# A Two-Helix Minibinder on the Strand Face of Smad Nuclear-Interacting Protein 1

## The two chains and the site

The target was Smad nuclear-interacting protein 1 from *Ogataea*, possibly one domain of it: MANPPIKPIPVVMEPSGYLTKMLKSSQGTDYVPPTDAAAPTSESHTRFYLYKFDESSPNGQKIPLINSKSYYTIGKDPQTNDIVVADELVSANHAVLQFRSKNSEITAYIIDLDSTNGTFIKDHELPPNRYVEVLHKDVLRFGDPESQTEFVFIRD

The binder was a minibinder of 65 residues, and it started as: SDDNKDEVRAEFERELAALEASGDPGAPERIRKLKAYHERLMRKLAIIMRDLREMREEDRRRRRQ

Folding the sequences together gives this model.
Amino acid sequence: MANPPIKPIPVVMEPSGYLTKMLKSSQGTDYVPPTDAAAPTSESHTRFYLYKFDESSPNGQKIPLINSKSYYTIGKDPQTNDIVVADELVSANHAVLQFRSKNSEITAYIIDLDSTNGTFIKDHELPPNRYVEVLHKDVLRFGDPESQTEFVFIRD
Amino acid sequence: SDDNKDEVRAEFERELAALEASGDPGAPERIRKLKAYHERLMRKLAIIMRDLREMREEDRRRRRQ
């Protein structure tokens, strides 16, 4: 006598990041910050900025990073990103600038969300889905290592 | 020095020296790219540092009672 199949319990097993990546790219899945996420505060004497340089802003557009957020999404889609990079080579949801608490100090990281064309510090492509520290005066490019749109990270 | 130019110049000089010593057949092209990158970054930093200086001066004036 064969038992009828029991309906499987919905199981989200994550021994592999592959399924998570597919869900993020196909569903526009929201970014989940790390447990040590921490926002810059007004009590800190340190200020953080991105300066965006492109053809329309040759003297740089200052983007203050001090509005009590621990992260800023970066991508082509103006509906879903805090920082919009309007370039065909940039993914709709491309990367995240994440602040984290390290040794009681706020430190900035960038994570590439497995973008189609990559994220770059200076001339080096970042590994996907890994936090990489962003240092004072680092130059970020999205989608093209020779992009005319550059972001300079400032810790002041 | 507090000059951001000095810090960037020192890092550039270290990277350049490493490439010149490497003997890698690709080093000449990497050196050219490094020099172009450094020049562009120095120009952007000059703009940024001026903007930050002006912002601090503006903030000081606004805090006066």
């Amino acid at each position: 006598m064969a038992n009828p199949p029991i309906k499987p319990i919905p199981v989200v097993m994550e021994p592999s990041g592959y399924l998570t990546k597919m869900l993020k790219s196909s569903q526009g899945t929201d970014y989940v910050p790390p447990t040590d996420a921490a926002a810059p505060t007004s009590e800190s004497h340190t200020r953080f900025y991105l300066y965006k340089f492109d053809e329309s802003s040759p003297n740089g557009q200052k983007i203050p990073l001090i509005n009590s957020k621990s992260y800023y999404t970066i991508g082509k889609d103006p509906q879903t990103n805090d920082i919009v990079v309007a370039d065909e080579l940039v993914s709709a949801n491309h990367a995240v600038l994440q602040f984290r608490s390290k040794n009681s100090e706020i430190t900035a990281y960038i994570i590439d969300l497995d973008s189609t064309n990559g994220t770059f510090i200076k001339d080096h492509e970042l590994p996907p889905n890994r936090y990489v520290e962003v240092l004072h005066k680092d130059v970020l490019r999205f989608g093209d290592p020779e992009s005319q749109t550059e972001f300079v990270f400032i810790r002041d | 020095s507090d000059d951001n130019k000095d810090e960037v110049r020192a890092e550039f000089e270290r990277e350049l020296a490493a490439l010149e010593a490497s003997g890698d057949p690709g080093a000449p092209e990497r050196i050219r790219k490094l020099k172009a990158y450094h020049e562009r970054l120095m120009r952007k930093l000059a703009i940024i540092m001026r903007d930050l200086r002006e912002m601090r001066e503006e903030d000081r004036r606004r805090r006066r009672q």

The structures were computer models, and every effect on binding was predicted from those modelled interfaces; nothing was measured. Whether any of these designs really binds is unknown.

The site lay mostly on strands of the target. Its middle was largely nonpolar, with Tyr51, Phe53, Val152 and Ile154. Tyr49 and Asp156 lay to one side of it. Charged residues were scattered around: Lys62, Lys137, Arg141 and Glu150 on strands, Lys122 and Glu146 in loops.

The binder met this surface mainly with its second helix. Ile48 sat over the nonpolar middle, Leu52 reached Tyr49 and Asp156, and Leu45 lay against Lys137. Asp51 paired with Lys62, and Arg56 with Asp156. The first helix added Val8, against Lys137, and Glu15, paired with Lys122.

All substitutions below were made in the binder. Each mutant was built on the incumbent, the best design so far, and compared with it. Before reading each outcome, try to predict it from the contacts at stake.

## Helix 2 over the strands

The first mutant combined Glu15Met, Leu45Tyr and Ile48Met. In the starting design Glu15 formed a salt bridge with the target's Lys122, Leu45 packed on Lys137, and Ile48 covered Tyr51, Phe53, Val152 and Ile154. The triple substitution was predicted to lower affinity for the target by a large margin, so the starting design remained the incumbent. Met15 touched nothing steadily. Tyr45 still packed on Lys137 and added a hydrogen bond to its backbone, while Met48 kept all four neighbors of Ile48. The lost salt bridge was the only visible deficit, and it hardly explains so large a drop.

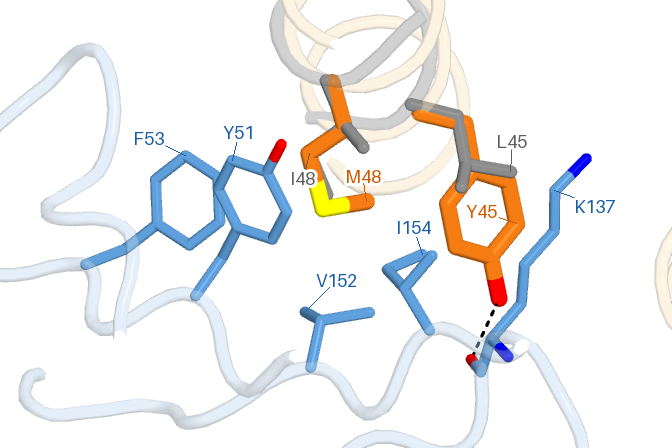
Close-up of Ile48Met and Leu45Tyr, with the old side chains in gray, the new ones in orange and the target's Tyr51, Phe53, Lys137, Val152 and Ile154 in blue. Throughout, dashed lines are the polar contacts of just the one model drawn; only those that persist from model to model count as bonds in the text.

The second mutant carried Asn4Leu and Lys44Ile. Asn4, in the loop before helix 1, hydrogen-bonded to the target's His136 and packed on Lys137. Lys44 packed on Phe53 and paired with Glu150. Within the binder, this double change was predicted to decrease affinity, and the incumbent stood. Leu4 packed on His136 and Lys137, but Ile44 touched only Phe53. Elsewhere, Lys33 paired with Glu146 and Arg40 packed on Glu150. A likely reason is that the polar contacts given up at the two positions were not repaid by new packing.

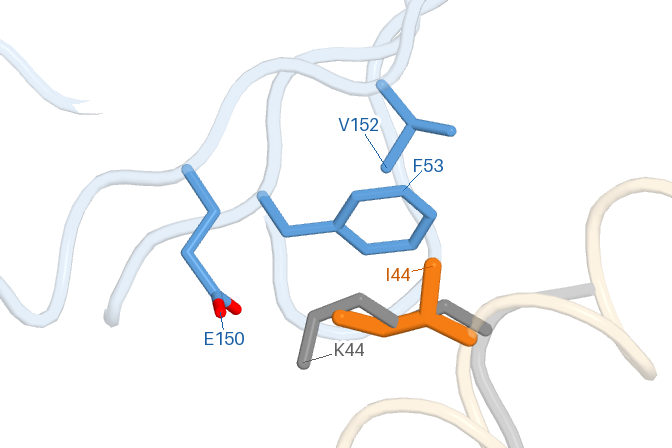
Close-up of Lys44Ile with the target's Phe53, Glu150 and Val152.

The third mutant joined Glu7Leu to Leu52Glu. Glu7 had no steady contact with the target, whereas Leu52 packed on Tyr49 and Asp156. Relative to the incumbent, binding was predicted to deteriorate severely, and the mutant was set aside. Leu7 was as idle as Glu7 had been, but Glu52 now sat close to Asp156. Lys44 gained packing on Glu150 and Val152, while Asp51 lost its packing on Tyr51. Repulsion between the two negative charges, Glu52 and Asp156, probably contributed.

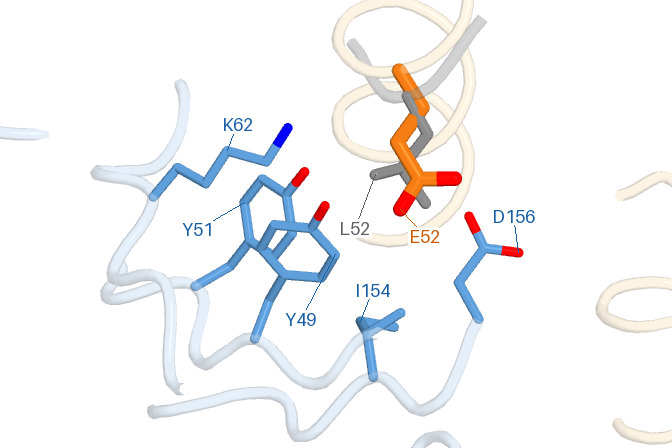
Close-up of Leu52Glu with the target's Tyr49, Tyr51, Lys62, Ile154 and Asp156.

The fourth mutant paired Tyr37Ala with Arg40Glu. Tyr37 packed on the target's Lys122, and Arg40 lay near Arg141, a residue of like charge. Against the target, this form was predicted to perform about on a par with the incumbent, which was therefore kept. Neither Ala37 nor Glu40 made a steady contact. Lys44 now packed on Glu150 and Met55 on Lys62, though Glu15 came near the like-charged Asp123. Relief of the repulsion at Arg141 may have offset the packing lost with Tyr37.

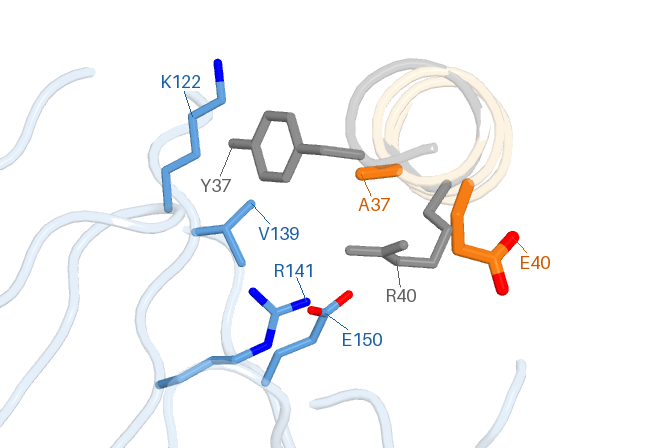
Close-up of Tyr37Ala and Arg40Glu with the target's Lys122, Val139, Arg141 and Glu150.

## Ile48, Leu52 and their surroundings

The fifth mutant shortened two neighbors on helix 2, with Ile48Val and Leu52Gly. Ile48 covered Tyr51, Phe53, Val152 and Ile154 of the target, and Leu52 covered Tyr49 and Asp156. The pair was expected to lower affinity greatly, and the incumbent was unchanged. The model did not settle on a trustworthy placement of the binder, so there were no new contacts to read. Glycine has no side chain to pack with, which probably hurt, but the two effects cannot be separated.

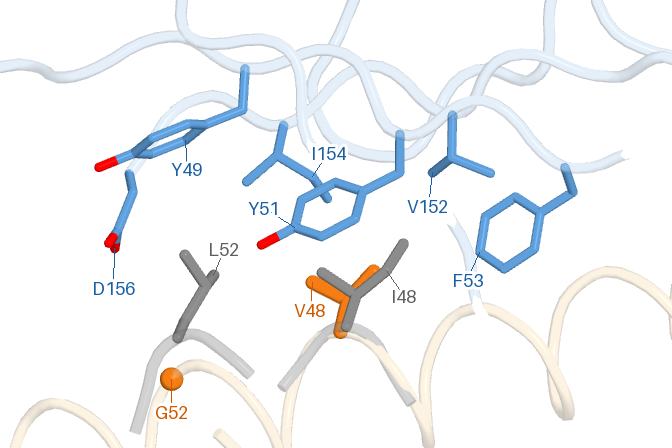
Close-up of Ile48Val and Leu52Gly with the target's Tyr49, Tyr51, Phe53, Val152, Ile154 and Asp156.

The sixth mutant brought together Arg40Tyr and Leu52Val. Arg40 again stood near the target's Arg141, and Leu52 packed on Tyr49 and Asp156. Within the binder, these changes were predicted to decrease affinity sharply, so the incumbent held. Tyr40 only grazed Glu150, while Val52 kept both of Leu52's partners. Around them, the binder's salt bridges shifted: Glu11 replaced Glu15 at Lys122, Asp59 paired with Arg47, and Asp51 lost Lys62. Tyr37 also left Lys122, and Met55 packed on Lys62. Valine is smaller than leucine and may have filled the space less well, though the contacts do not account for the size of the loss.

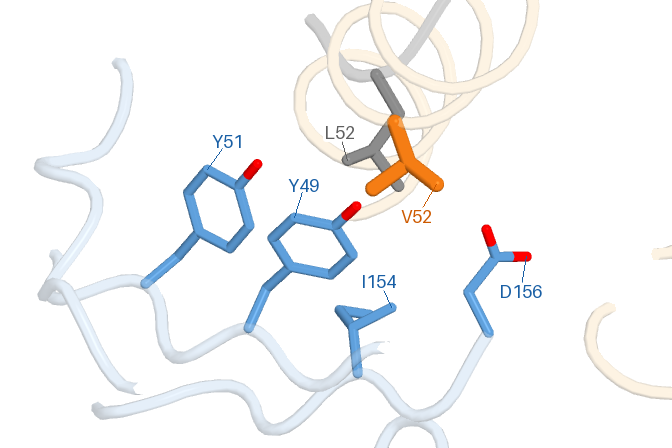
Close-up of Leu52Val with the target's Tyr49, Tyr51, Ile154 and Asp156.

The seventh mutant held Asn4Gln and Ile48Leu. At stake were Asn4's hydrogen bond to His136 and packing on Lys137, along with Ile48's place over the nonpolar middle of the target. Relative to the incumbent, binding was predicted to deteriorate greatly, and the mutant was not carried forward. Again the modelled placement was too uncertain to interpret. Leucine and isoleucine are equal in size but differ in shape, so shape may matter at position 48; the accompanying change at position 4 keeps this open.

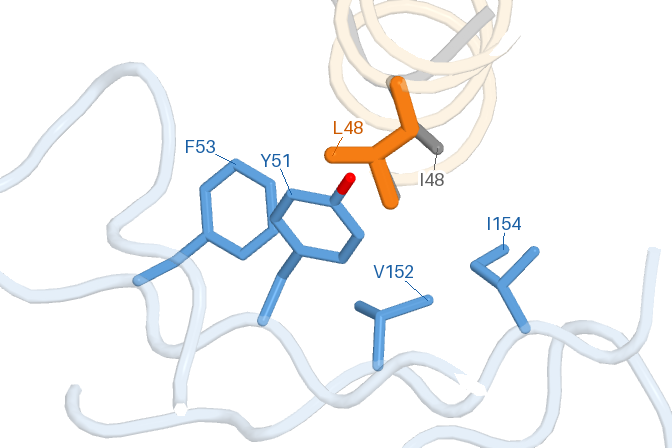
Close-up of Ile48Leu with the target's Tyr51, Phe53, Val152 and Ile154.

The eighth mutant combined Tyr37Gln with Leu52Phe. Tyr37 packed on the target's Lys122, and Leu52 on Tyr49 and Asp156. Against the target, the double mutant was predicted to perform far worse than the incumbent, which stayed in place. Gln37 lost touch with the target. Phe52 kept Leu52's partners and added Ile154, so a count of neighbors would have misled us here. The larger ring may have fitted poorly, but the contacts do not show it.

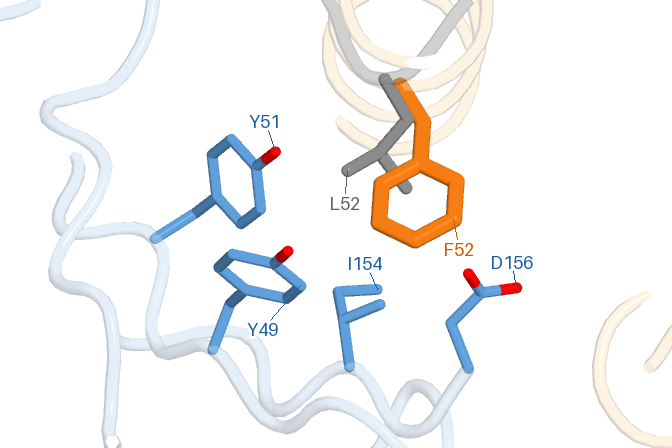
Close-up of Leu52Phe with the target's Tyr49, Tyr51, Ile154 and Asp156.

The ninth mutant consisted of Glu7Thr and Leu52Tyr. Glu7 was still without a steady partner, and Leu52 held its usual contacts with Tyr49 and Asp156. This mutant was expected to lower affinity for the target by a wide margin, leaving the incumbent as it was. No reliable placement emerged, so the contacts offer no explanation. Tyrosine is bulkier than leucine and also polar at its tip, either of which may have suited this position badly.

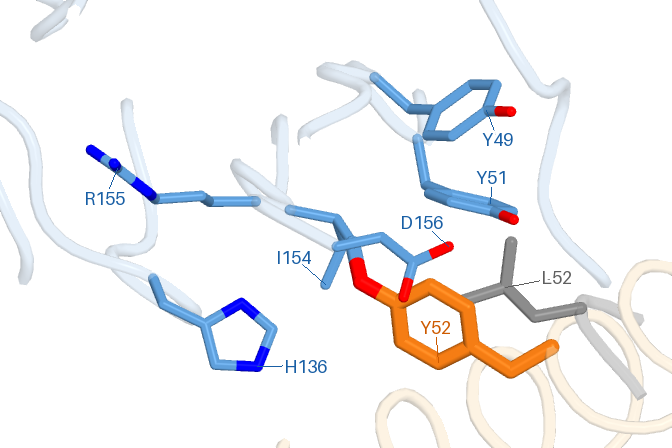
Close-up of Leu52Tyr with the target's Tyr49, Tyr51, His136, Ile154, Arg155 and Asp156.

## The Lys137 edge

The tenth mutant introduced Lys5Phe, Leu41Arg and Met49Arg. Lys5, in the loop before helix 1, made no steady contact. On helix 2, Leu41 only brushed the target's Lys137 and Val139, and Met49 only brushed Ile154. Within the binder, the triple change was predicted to increase affinity, and this mutant became the new incumbent. Phe5 packed on Lys137. Arg41 packed on Lys137 and Val139, and its side chain hydrogen-bonded to the backbone of Lys137. The backbone of Asp2 also hydrogen-bonded to Lys137, while Arg49 touched nothing steadily. Arginine is long and polar, which probably helped at position 41, but the three substitutions were not separated.

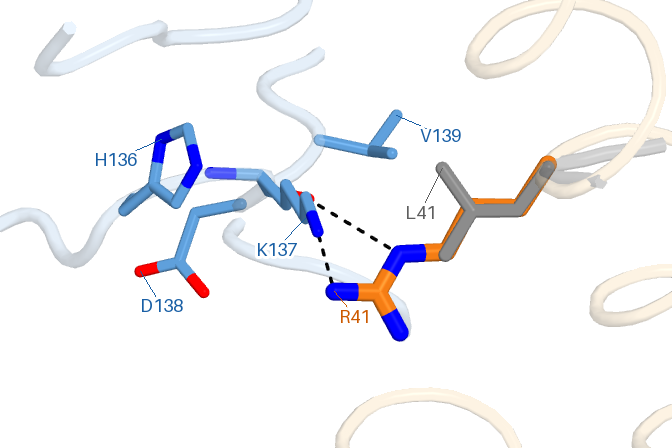
Close-up of Leu41Arg with the target's His136, Lys137, Asp138 and Val139.

The eleventh mutant placed Glu15Arg and Leu45Phe in this new background. Glu15 paired with the target's Lys122, and Leu45 packed on Lys137. Relative to the incumbent, binding was predicted to deteriorate greatly, so the incumbent survived. Arg15 found a new partner in Asp123, and Phe45 packed on both Lys137 and Val152. However, Asp2 lost its backbone hydrogen bond to Lys137, Tyr37 left Lys122, and Arg40 moved away from Arg141. The bulkier ring at position 45 may have disturbed its surroundings.

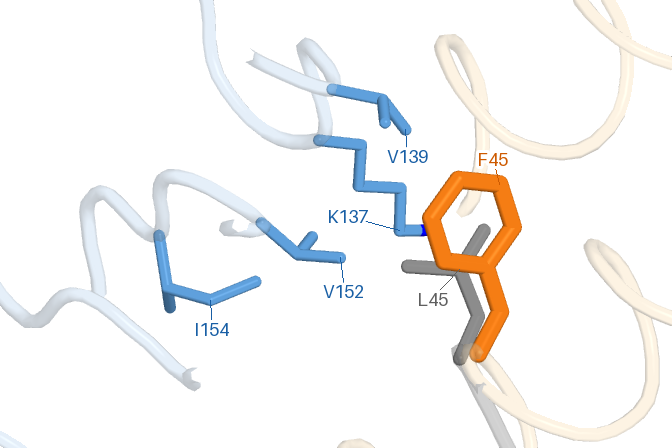
Close-up of Leu45Phe with the target's Lys137, Val139, Val152 and Ile154.

The twelfth mutant merged Arg41Ala, Leu45Tyr and Ile48Val. Arg41 hydrogen-bonded to the backbone of the target's Lys137 and packed on Lys137 and Val139. Leu45 packed on Lys137, and Ile48 covered its four neighbors. Against the target, this form was predicted to perform worse than the incumbent, which was retained. Ala41 merely brushed Val139. Tyr45 hydrogen-bonded to Lys137's backbone and also reached Val152, but Val48 no longer did. Asp59 paired with Arg47, while Asp2 lost its hydrogen bond to Lys137. The smaller side chains at 41 and 48 probably cost more contact than Tyr45 restored.

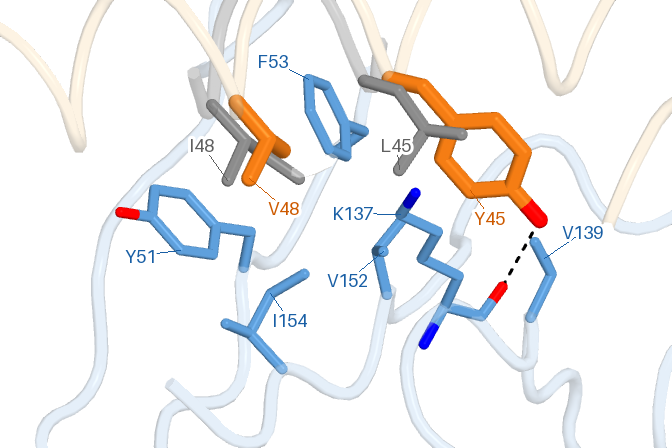
Close-up of Ile48Val and Leu45Tyr with the target's Tyr51, Phe53, Lys137, Val139, Val152 and Ile154.

The thirteenth mutant changed adjacent residues, with Lys44Leu and Leu45Gln. In the incumbent, Lys44 packed on the target's Phe53, Glu150 and Val152 and formed a salt bridge with Glu150. Leu45 packed on Lys137. The double substitution was expected to lower affinity strongly, and it was dropped. Leu44 touched only Phe53, and Gln45 had no steady contact. Arg41 lost its hydrogen bond to and packing on Lys137, and Asp2 lost its hydrogen bond there. Polar glutamine was probably a poor substitute for leucine's nonpolar packing, though position 44 lost contacts too.

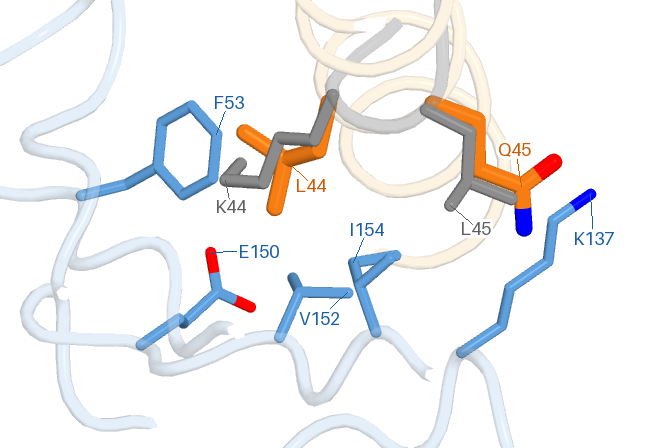
Close-up of Lys44Leu and Leu45Gln with the target's Phe53, Lys137, Glu150, Val152 and Ile154.

## Charges around the strand face

The fourteenth mutant coupled Asp2Tyr with Asp51Glu. Asp2 held the target's Lys137 through a salt bridge and a backbone hydrogen bond. Asp51 hydrogen-bonded to Tyr51, packed on it, and paired with Lys62. Within the binder, the two changes were predicted to decrease affinity, and the incumbent remained. Tyr2 left Lys137 and just brushed Asp156. Glu51 kept its packing and salt bridge but lost the hydrogen bond to Tyr51. Arg41 and Ile47 also lost packing, on Lys137 and Phe53 respectively. Tyrosine carries no negative charge to pair with Lys137, a plausible part of the loss.

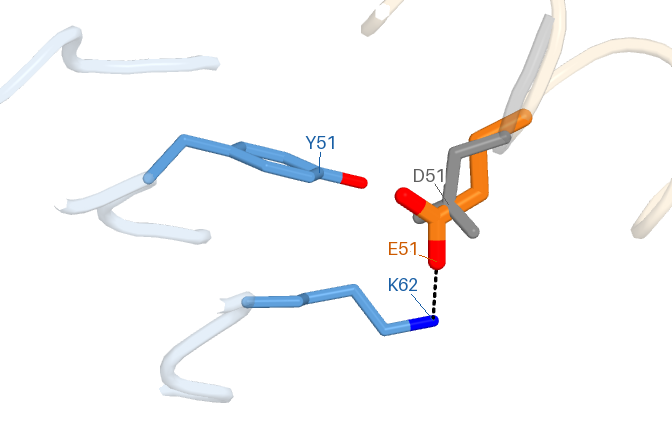
Close-up of Asp51Glu with the target's Tyr51 and Lys62.

The fifteenth mutant exchanged one acid for another at two places, Glu7Asp and Asp59Glu. Neither original residue held a steady contact in the incumbent. Relative to that design, binding was predicted to improve, and the mutant took over as incumbent. Asp7 formed a salt bridge with the target's Lys137, and Glu59 formed one with Arg47. These two new pairs of opposite charges probably helped, although their shares are unknown.

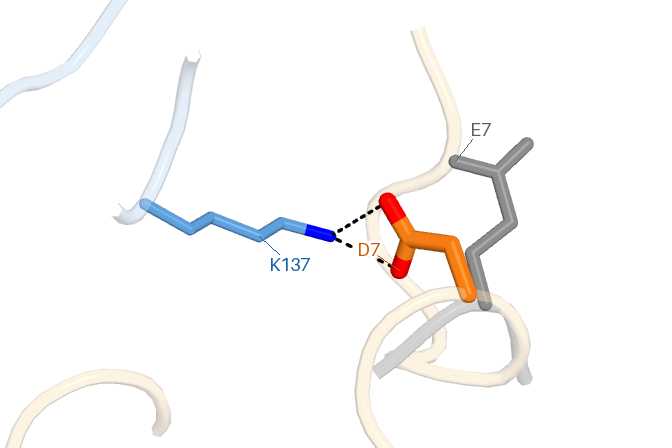
Close-up of Glu7Asp with the target's Lys137.

The sixteenth mutant returned to helix 2 with Tyr37Leu and Arg40Tyr. Tyr37 now packed on the target's Lys122 and Val139. Arg40 still lay near Arg141 but also paired with Glu150. Against the target, this form was predicted to perform worse than the incumbent, so nothing was carried forward. Leu37 and Tyr40 both lacked steady contacts. Arg41 lost its packing on Lys137 and Val139 and came near the like-charged Lys122, while Lys44 lost Val152. Uncharged tyrosine could not replace arginine's salt bridge with Glu150, which may be part of the reason.

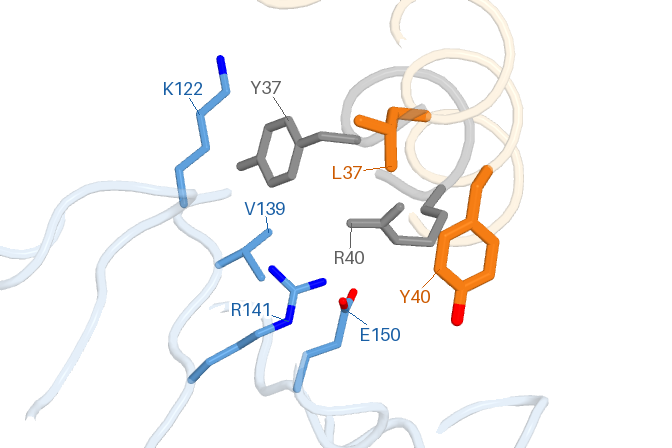
Close-up of Tyr37Leu and Arg40Tyr with the target's Lys122, Val139, Arg141 and Glu150.

The seventeenth mutant contained Phe5Ile, Arg40Lys and Glu59Pro. Phe5 by now only skimmed the target's Lys137. Arg40 paired with Glu150 near Arg141, and Glu59 paired with Arg47. The triple substitution was expected to lower affinity markedly, and the incumbent was kept. Ile5 skimmed Lys137 much as Phe5 had, but Lys40 and Pro59 made no steady contacts. Asn4 gained a backbone hydrogen bond to Lys137, while Tyr37 lost Val139 and Arg41 lost its packing on Lys137 and Val139. Losing two salt bridges at once probably weighed against this mutant.

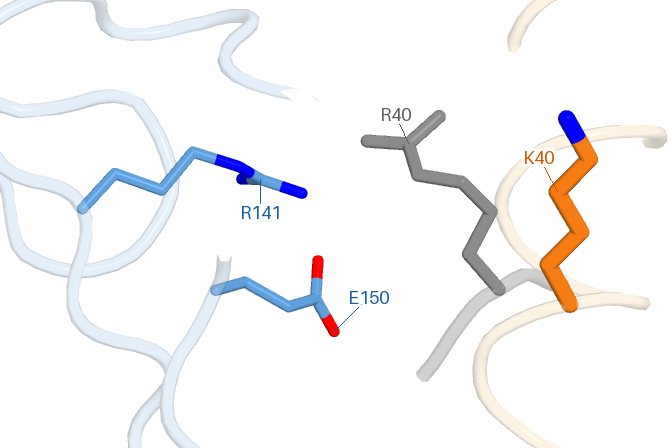
Close-up of Arg40Lys with the target's Arg141 and Glu150.

The eighteenth mutant joined Lys44Met to Arg60Ala. Lys44 packed on the target's Phe53, Glu150 and Val152 and paired with Glu150; Arg60 had no steady contact. Within the binder, this change was predicted to increase affinity, and the mutant became the incumbent. Met44 gave up the salt bridge but packed on Phe53, Val139, Glu150 and Val152. Ala60 remained free of the target. Asp2 formed a salt bridge with Lys137, and Arg40 packed on Glu150. Methionine's long, nonpolar side chain probably suited this largely nonpolar surrounding.

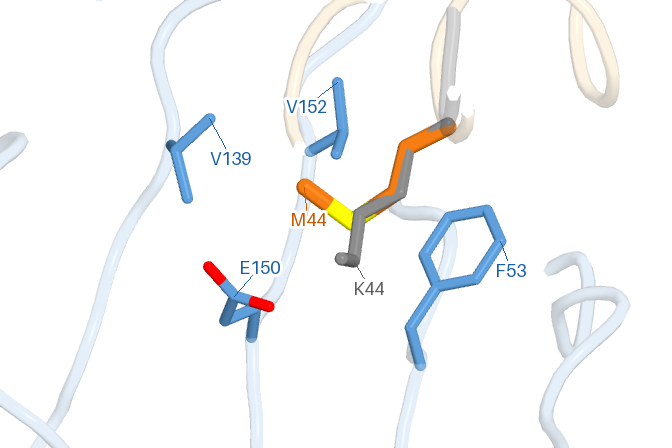
Close-up of Lys44Met with the target's Phe53, Val139, Glu150 and Val152.

This last mutant was the overall best, predicted to bind far better than the starting design. It carried Lys5Phe, Glu7Asp, Leu41Arg, Lys44Met, Met49Arg, Asp59Glu and Arg60Ala: SDDNFDDVRAEFERELAALEASGDPGAPERIRKLKAYHERRMRMLAIIRRDLREMREEEARRRRQ

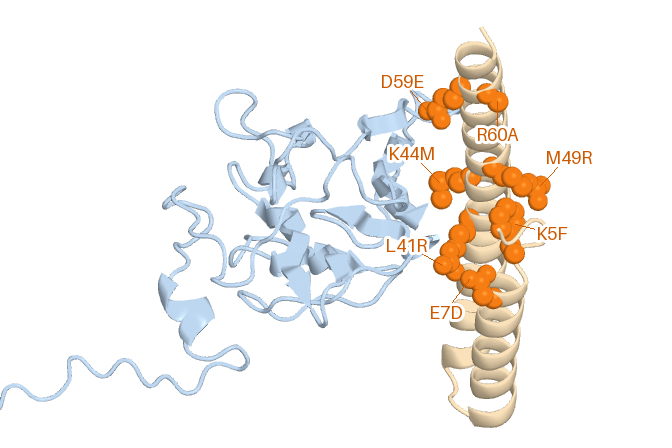
The whole final complex, with the target in pale blue, the binder in pale orange and the side chains that differ from the start as orange spheres.

## What this target wants from a binder

The predictions favored a nonpolar center on helix 2. Ile48 belonged over Tyr51, Phe53, Val152 and Ile154, and Leu52 against Tyr49 and Asp156. Every replacement tried at either position came out worse, whether smaller, larger or merely reshaped, but always alongside another substitution. Leu45 followed the same pattern: tyrosine, phenylalanine and glutamine all appeared in losing combinations. At position 44 the predictions favored long, flexible methionine over lysine, while isoleucine and leucine, which reached only Phe53, sat in weaker mutants.

Around that center, they favored charges matched to the target. Acids at positions 2 and 7 suited Lys137, Glu15 suited Lys122, Asp51 suited Lys62, and Glu59 suited Arg47. Arg41 suited the backbone of Lys137, and Arg40 was useful once it paired with Glu150. Arg56, facing Asp156, was never varied.

What to avoid follows with the same caution: an acid near Asp156, glycine or an aromatic ring at position 52, and uncharged residues where a salt bridge has formed, unless, as with Met44, better packing may repay the loss. Contacts alone were an imperfect guide, since several mutants kept or gained them and were still predicted to bind less well.